# Designing an antibody against mouse acyl-coenzyme A thioesterase 10

The target is the HotDog ACOT-type domain of mouse mitochondrial acyl-coenzyme A thioesterase 10.

Target sequence: SYIEVLLPLGTDPELRDKYVTVQNTVRFGRILEDLDSLGVLVCYMHNHNHSTNMSLLSIVTVLVDKIDMCKHSLSPEQDIKFTGHVSWVGNTTMEVKMKMFQLHDDETYWPVLDATFVMVAQDSE

Starting antibody Fv, with heavy and light chains each numbered sequentially: VH: QVQLVQSGAEVKKPGSSVKVSCKASGGNFNDFIIHWVRQAPGQGLEWIGRIVVRKDLTNYNQKFKGRATITADKSTSTAYMELSSLRSEDTAVYYCARQESPAIPLLAYWGQGTLVTVSS VL: QIQLTQSPSSLSASVGDRVTITCSASSSEGLMYWYQQKPGKAPKAWIYYDTRLVSGVPSRFSGSGSGTDYTLTISSLQPEDFATYYCQQNEGPLWTFGGGTKVEIK

Predicted starting complex, target first:
Amino acid sequence: SYIEVLLPLGTDPELRDKYVTVQNTVRFGRILEDLDSLGVLVCYMHNHNHSTNMSLLSIVTVLVDKIDMCKHSLSPEQDIKFTGHVSWVGNTTMEVKMKMFQLHDDETYWPVLDATFVMVAQDSE
Amino acid sequence: QVQLVQSGAEVKKPGSSVKVSCKASGGNFNDFIIHWVRQAPGQGLEWIGRIVVRKDLTNYNQKFKGRATITADKSTSTAYMELSSLRSEDTAVYYCARQESPAIPLLAYWGQGTLVTVSS
Amino acid sequence: QIQLTQSPSSLSASVGDRVTITCSASSSEGLMYWYQQKPGKAPKAWIYYDTRLVSGVPSRFSGSGSGTDYTLTISSLQPEDFATYYCQQNEGPLWTFGGGTKVEIK
Repeated sequence: SYIEVLLPLGTDPELRDKYVTVQNTVRFGRILEDLDSLGVLVCYMHNHNHSTNMSLLSIVTVLVDKIDMCKHSLSPEQDIKFTGHVSWVGNTTMEVKMKMFQLHDDETYWPVLDATFVMVAQDSE
Repeated sequence: QVQLVQSGAEVKKPGSSVKVSCKASGGNFNDFIIHWVRQAPGQGLEWIGRIVVRKDLTNYNQKFKGRATITADKSTSTAYMELSSLRSEDTAVYYCARQESPAIPLLAYWGQGTLVTVSS
Repeated sequence: QIQLTQSPSSLSASVGDRVTITCSASSSEGLMYWYQQKPGKAPKAWIYYDTRLVSGVPSRFSGSGSGTDYTLTISSLQPEDFATYYCQQNEGPLWTFGGGTKVEIK
């Protein structure tokens, strides 16, 4: 399964206020929360597409395997694009690979961050 | 439905220039990002450059050393690519193509191609 | 500017064969895109975002890879799959195509 999410920080000042510190920098903790939520969504979509009853399971992040910064500083005023997909499936685990991009003045999205999260489907027993 | 219709085949002499047109329909031309890609006979695809129509913003492959000029005419919904100082190795089919969106750098819509032949 | 190296440049295969085409990028930060082109026709968008099939592309096609090394795989080659396949990547506004891999009938 595959997910793309756009966050219009550059055109929505109210959204931008939720992501920007008083020093006018992007709140990285908020980005991590978005990656976690995206990881859960990607896994949920994957399970649904395989016609399983896995939608009854709770999905949680157990490991942030890798976060690799392609560009050190995040811009507070540029749109963000997240992409994510399941890259590996085990018995109760899934590896989700995610990328983050930001829009530049050249009207292209430049890579900023690669992330690999390991997600676990939990039974409610 | 997006359609890109290009001008017809051209035969040119070395040292001259060629200007290929690409008329777009089926959408808001101002929102388009148009790319130009060429293919010499029996060879692979070679990216020439692009234009972001709304901003009149262009970027080029360094290989063309300022020989390529990409423009857009909003009133006619037509993009143009001009290549100057033609050489025999510029003989190729020239394609225009529309990028899917700023967020998706994929050429989803292609013109039919324009053969440009450079010979003495 | 990114450089893309496709291999092989051509291959011969029979209907039903599993075919794998590789594309190596000089930089590990981008997403990979793939096109199919038949003789005399414009290329068609085929795979984007490394792994996602363009609408209408048969499920026997798959894309994979990460970092610098990417593959396009055809699980069971069909007569309509004989074509040239190109990878493509961008670094900001600057685009690069791979040299192409021609898939020919054996």

All structures and binding effects here are computed predictions rather than measurements.

## Design 1: light V to A at position 54

Problem: Does this variant enhance predicted binding to the target?

Solution: No, predicted binding is essentially unaltered. Neither side chain touches the target consistently, which may explain why trimming it matters little, although light Y49 and R52 lose some contacts. The starting antibody remains the parent sequence.

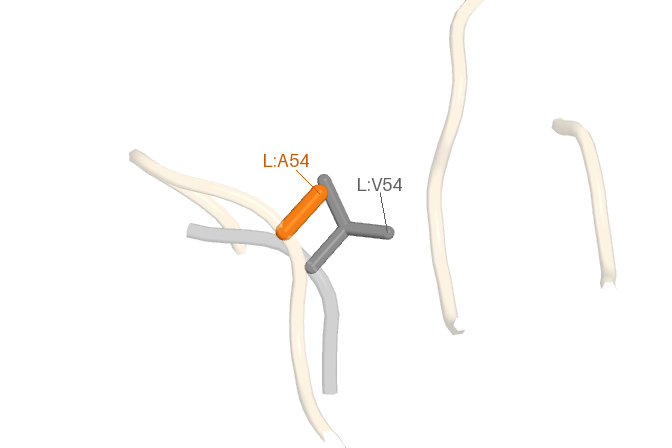
Light V to A at position 54, with the old side chain gray and the new orange; target residues, otherwise blue, are too distant to appear. In every panel, a dashed line is a polar contact in that particular model; the text counts only contacts that most of the models share.

## Design 2: heavy P to H at position 102, light L to V at position 31

Problem: Is predicted binding preserved in this double variant?

Solution: No, predicted binding is greatly reduced, so both mutations are dropped. In the parent sequence, heavy P102 grazes target E107 and Y109, while light L31 rests against target K99 and F101. Shorter valine might lose that packing, but the variant cannot be placed reliably, and neither mutation can be blamed alone.

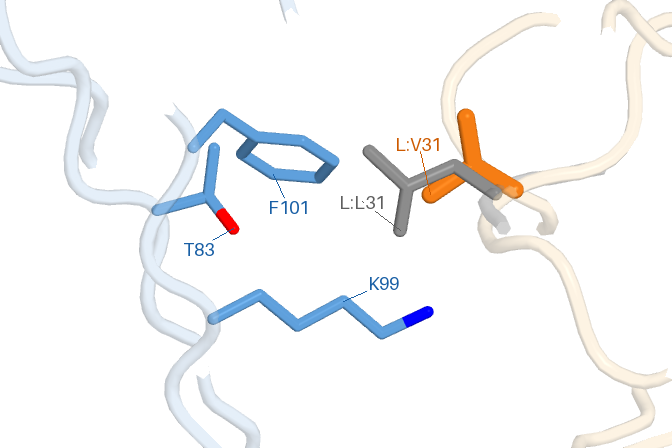
Light L to V at position 31, beside target T83, K99 and F101.

## Design 3: light Y to F at position 49 and P to Y at position 93

Problem: Should this variant be considered a downgrade from the parent sequence?

Solution: Yes, a large predicted downgrade, and it is discarded. Phenylalanine lacks the hydroxyl available to light Y49 for hydrogen bonds with target E4 and K81. Tyrosine adds bulk where light P93 meets target D106, T108 and W110. Without a dependable modelled complex, the cause stays open.

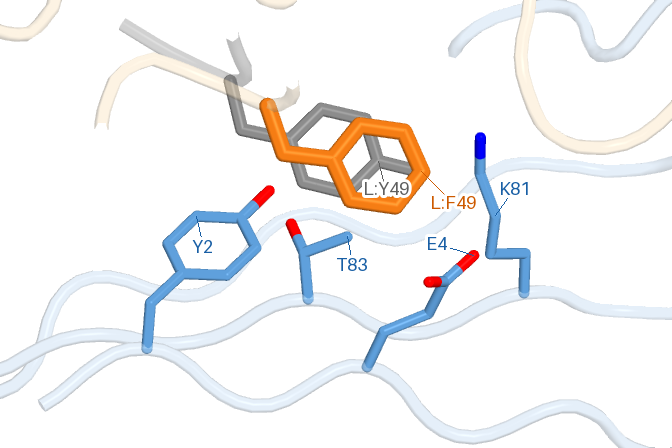
Light Y to F at position 49, with target Y2, E4, K81 and T83.

## Design 4: heavy V to I at position 53

Problem: In your view, does this mutation make the antibody stick better in the model?

Solution: No, predicted binding stays roughly where it was. Neither residue engages the target steadily, and the few contacts that shift elsewhere appear to balance out. The parent sequence stands.

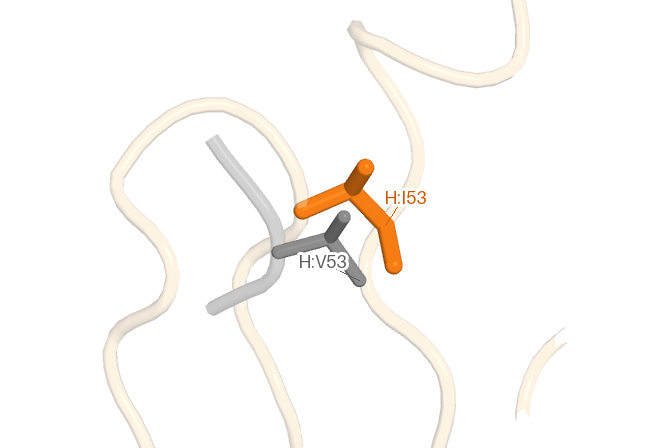
Heavy V to I at position 53, with no target residue near enough to draw.

## Design 5: light Y to D at position 49

Problem: Does this variant weaken or strengthen the predicted association?

Solution: It does neither appreciably in the model, and is not kept. Aspartate still touches target Y2 and hydrogen-bonds to it, but gives up tyrosine's contacts with target E4, K81 and T83 and puts a negative charge near E4. Gains elsewhere, including a salt bridge from light E29 to target K71, may compensate.

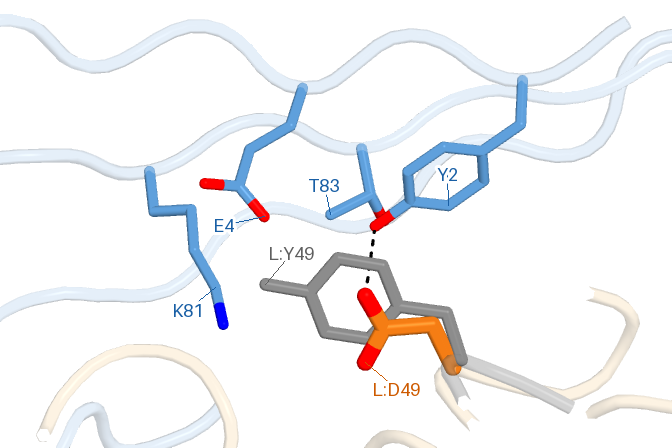
Light Y to D at position 49, near target Y2, E4, K81 and T83.

## Design 6: light G to M at position 92

Problem: Does methionine here enhance predicted binding?

Solution: No, it sharply reduces predicted binding, so glycine stays. Light G92 only brushes target T108 and W110, and the variant has no trustworthy bound structure. Perhaps a long side chain will not fit, or the loop needs glycine's backbone freedom.

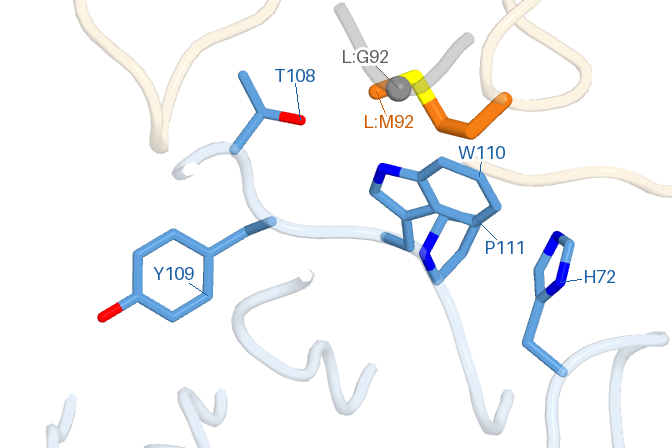
Light G to M at position 92, with target T108, Y109, W110 and P111.

## Design 7: heavy R to Y at position 54, P to I at position 102 and P to E at position 105

Problem: Is predicted binding preserved in this triple variant?

Solution: Predicted binding is preserved and greatly improved, making this the parent sequence. Previously, heavy R54 and P105 had no lasting target contacts, and P102 only skimmed the surface. Now heavy Y54 packs against and hydrogen-bonds to target E107, heavy I102 lies against target E107 and Y109, and heavy E105 hydrogen-bonds to the Y109 backbone. Fuller coverage of this patch probably helps, though individual contributions cannot be separated.

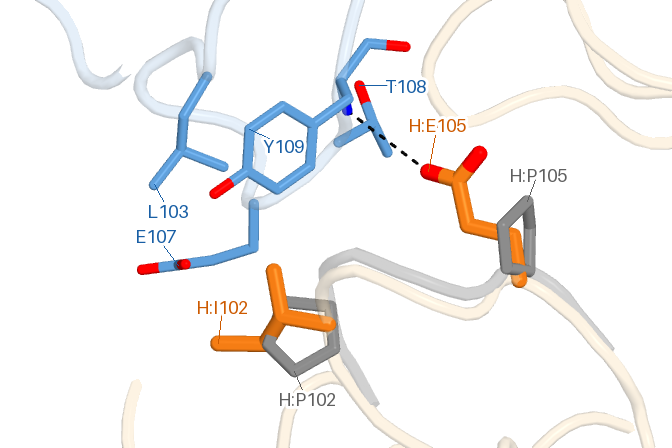
Heavy P to I at position 102 and P to E at position 105, with target L103, E107, T108 and Y109.

## Design 8: light L to D at position 31 and R to M at position 52

Problem: Would this pair count as a downgrade from the parent sequence?

Solution: Yes, a predicted downgrade, and neither mutation is kept. Light D31 replaces leucine's packing against target K99 with a salt bridge and still touches target F101. Light M52 keeps arginine's contact with target Y2 and adds target S1. Stripping water from a charge beside F101 may cost more than the bridge returns, though methionine could also contribute.

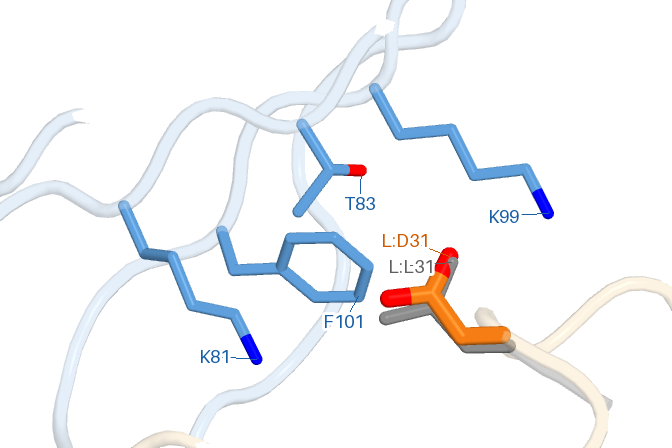
Light L to D at position 31, among target K81, T83, K99 and F101.

## Design 9: light G to W at position 30

Problem: Would you expect this mutation to make the antibody stick better?

Solution: Yes, it slightly improves predicted binding and joins the parent sequence. Tryptophan retains glycine's backbone hydrogen bond to target K99 and adds a broad ring against target W110 and P111. Lost contacts, including light L31 with K99 and light E91 with W110, may limit the gain.

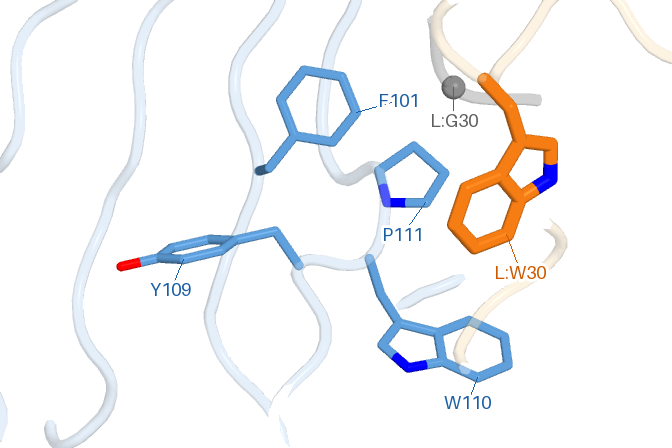
Light G to W at position 30, beside target F101, Y109, W110 and P111.

## Design 10: light L to W at position 31

Problem: Does tryptophan here weaken or strengthen the association?

Solution: It weakens the predicted association, so leucine stays. Light L31 packs only against target F101, whereas tryptophan also reaches target H85 and K99 and hydrogen-bonds to target T83. However, the hydrogen bonds from light W30 to K99 and from heavy E105 to target Y109 disappear. The larger ring may disturb the overall fit, despite new salt bridges elsewhere.

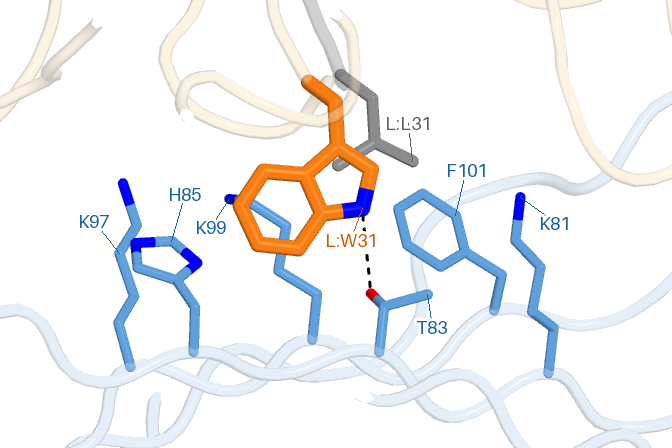
Light L to W at position 31, with target T83, H85, K99 and F101.

## Design 11: heavy Y to R at position 54, light L to D at position 31

Problem: Does this combination enhance predicted binding?

Solution: No, it reduces predicted binding and is set aside. Despite its complementary charge, heavy R54 loses tyrosine's hydrogen bond and packing with target E107. Light D31 forms a salt bridge with target K99 but gives up leucine's contact with target F101. Either loss could matter.

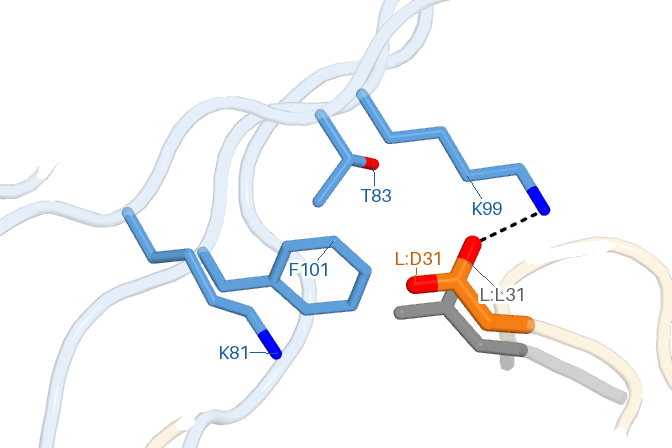
Light L to D at position 31, near target K81, T83, K99 and F101.

## Design 12: heavy R to K at position 50, light R to Y at position 52

Problem: Is predicted binding preserved when both arginines are replaced?

Solution: Predicted binding is preserved and improved, and both mutations enter the parent sequence. Where light R52 leaned on target Y2, tyrosine settles against target I3, G84 and H85 and hydrogen-bonds to the G84 backbone. Heavy E100 and I104 now contact Y2, while light Y49 releases it. Heavy K50 loses arginine's hydrogen bond to the target D106 backbone and merely grazes target T108. The contacts suggest tyrosine drives the gain, but it is not tested alone.

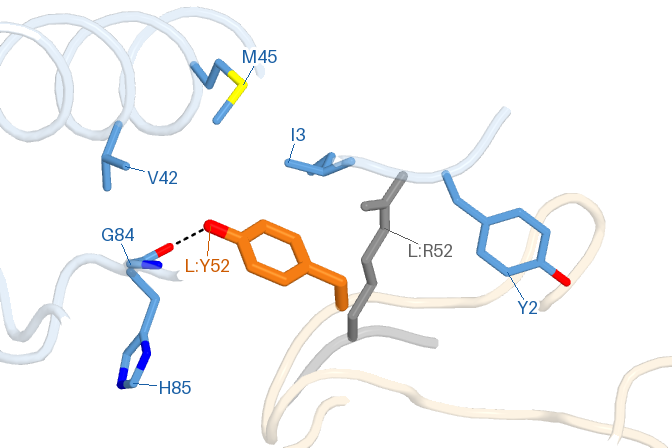
Light R to Y at position 52, with target Y2, I3, G84 and H85.

## Design 13: heavy V to N at position 52

Problem: Should we regard this variant as a downgrade from the parent sequence?

Solution: Yes, a predicted downgrade, so valine stays. Heavy V52 sits against target E107, which asparagine scarcely reaches. Heavy Y54 also loses E107, and heavy K55 loses its hydrogen bond to the target D105 backbone. A compact nonpolar residue may help position this loop, even opposite an acidic patch.

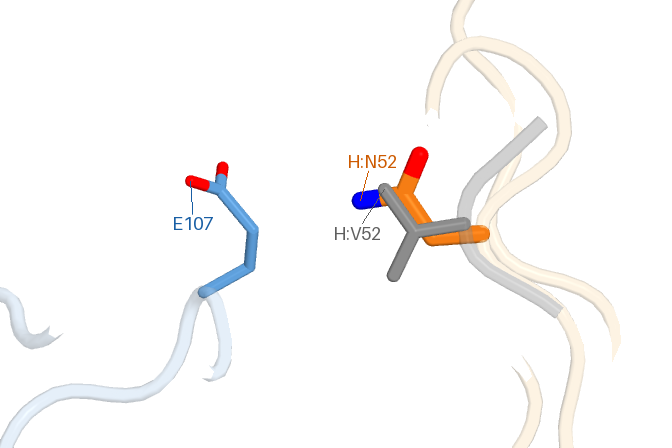
Heavy V to N at position 52, beside target E107.

## Design 14: light Y to V at position 48

Problem: What is your view: does this framework mutation make the antibody stick better?

Solution: No, it makes predicted binding worse and is dropped. Valine still touches target Y2, but its side chain cannot replace tyrosine's hydrogen bond to the target I3 backbone. Heavy E105 also loses its links to target K81 and Y109, suggesting that the disturbance spreads across the interface.

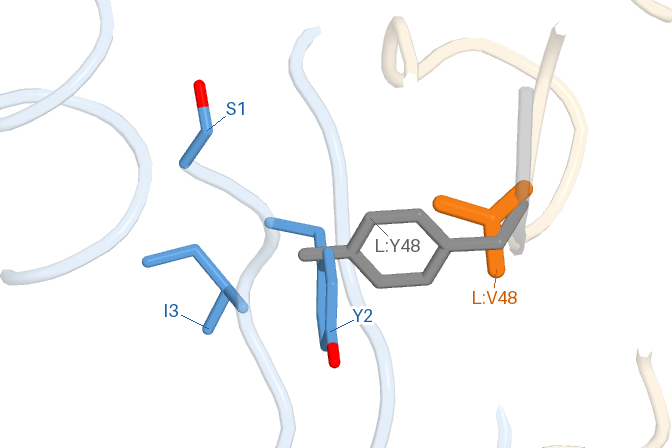
Light Y to V at position 48, with target S1, Y2 and I3.

## Design 15: heavy I to H at position 102, light G to Q at position 92 and P to Y at position 93

Problem: Do these mutations weaken or strengthen the association?

Solution: They greatly weaken the predicted association, and none is kept. In the parent sequence, heavy I102 meets target Y109, light P93 meets target D106, and light G92 skims target T108 and W110. The variant's placement is too uncertain to interpret, although each position also changed in an earlier design that fared very poorly.

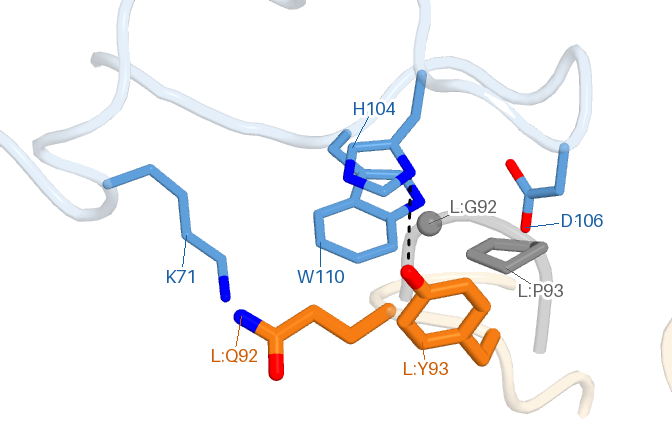
Light G to Q at position 92 and P to Y at position 93, with the old binder overlaid on the new pose near target K71, H104, D106 and W110.

## Design 16: heavy Y to R at position 54, light L to D at position 31 and T to S at position 51

Problem: Does this triple variant enhance predicted binding?

Solution: No, it reduces predicted binding, leaving the parent sequence unchanged. Heavy R54 hardly reaches target E107, which tyrosine held. Light D31 gains a hydrogen bond to target T83 and a salt bridge to target K99, but loses target F101. Light S51 preserves threonine's contact with target H85, so the other mutations are likelier causes.

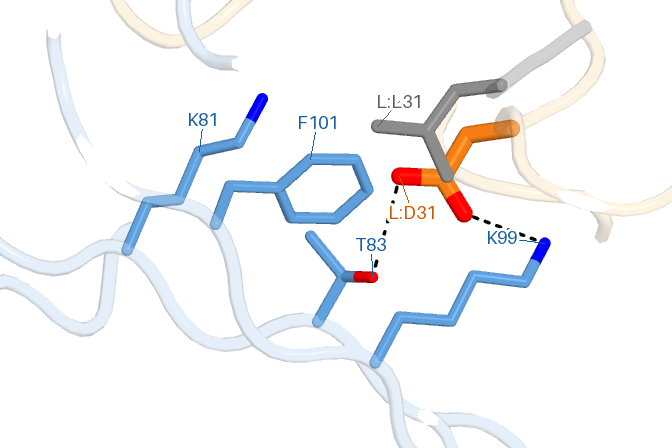
Light L to D at position 31, alongside target K81, T83, K99 and F101.

## What this target wants from a binder

Design 12 is the best overall, with far better predicted binding than the start. It carries heavy K50, Y54, I102 and E105, plus light W30 and Y52.

Final sequence: VH: QVQLVQSGAEVKKPGSSVKVSCKASGGNFNDFIIHWVRQAPGQGLEWIGKIVVYKDLTNYNQKFKGRATITADKSTSTAYMELSSLRSEDTAVYYCARQESIAIELLAYWGQGTLVTVSS VL: QIQLTQSPSSLSASVGDRVTITCSASSSEWLMYWYQQKPGKAPKAWIYYDTYLVSGVPSRFSGSGSGTDYTLTISSLQPEDFATYYCQQNEGPLWTFGGGTKVEIK

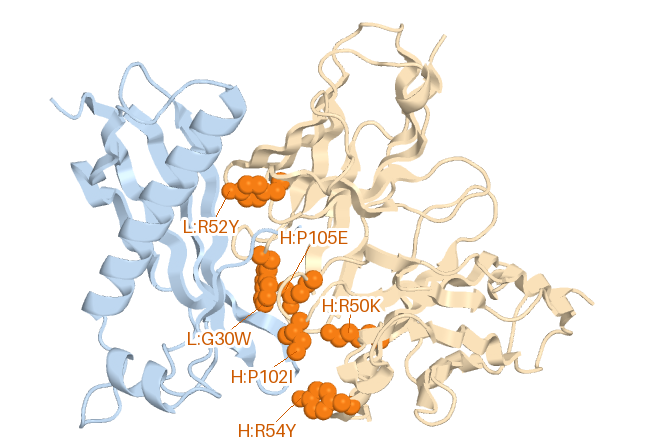
The final complex, with the target pale blue, the binder pale orange and side chains that differ from the start as orange spheres.

On the heavy chain, the predictions favor surrounding target E107 with nonpolar V52, aromatic Y54 and positive K55. They also favor nonpolar I102 and A103 against target Y109, with acidic E105 linking that residue's backbone to target K81.

On the light chain, they favor a large ring at position 30 against target W110 and P111, and a medium hydrophobic side chain at 31 against target F101. Tyrosines at 48 and 52 combine packing with hydrogen bonds to the target backbone at I3 and G84.

The predictions argue against asparagine at heavy 52, tryptophan at light 31, valine at light 48 and bulk at light 92. Aspartate at light 31, tyrosine at light 93, arginine at heavy 54 and histidine at heavy 102 also look unfavorable, although that evidence comes only from combined mutations.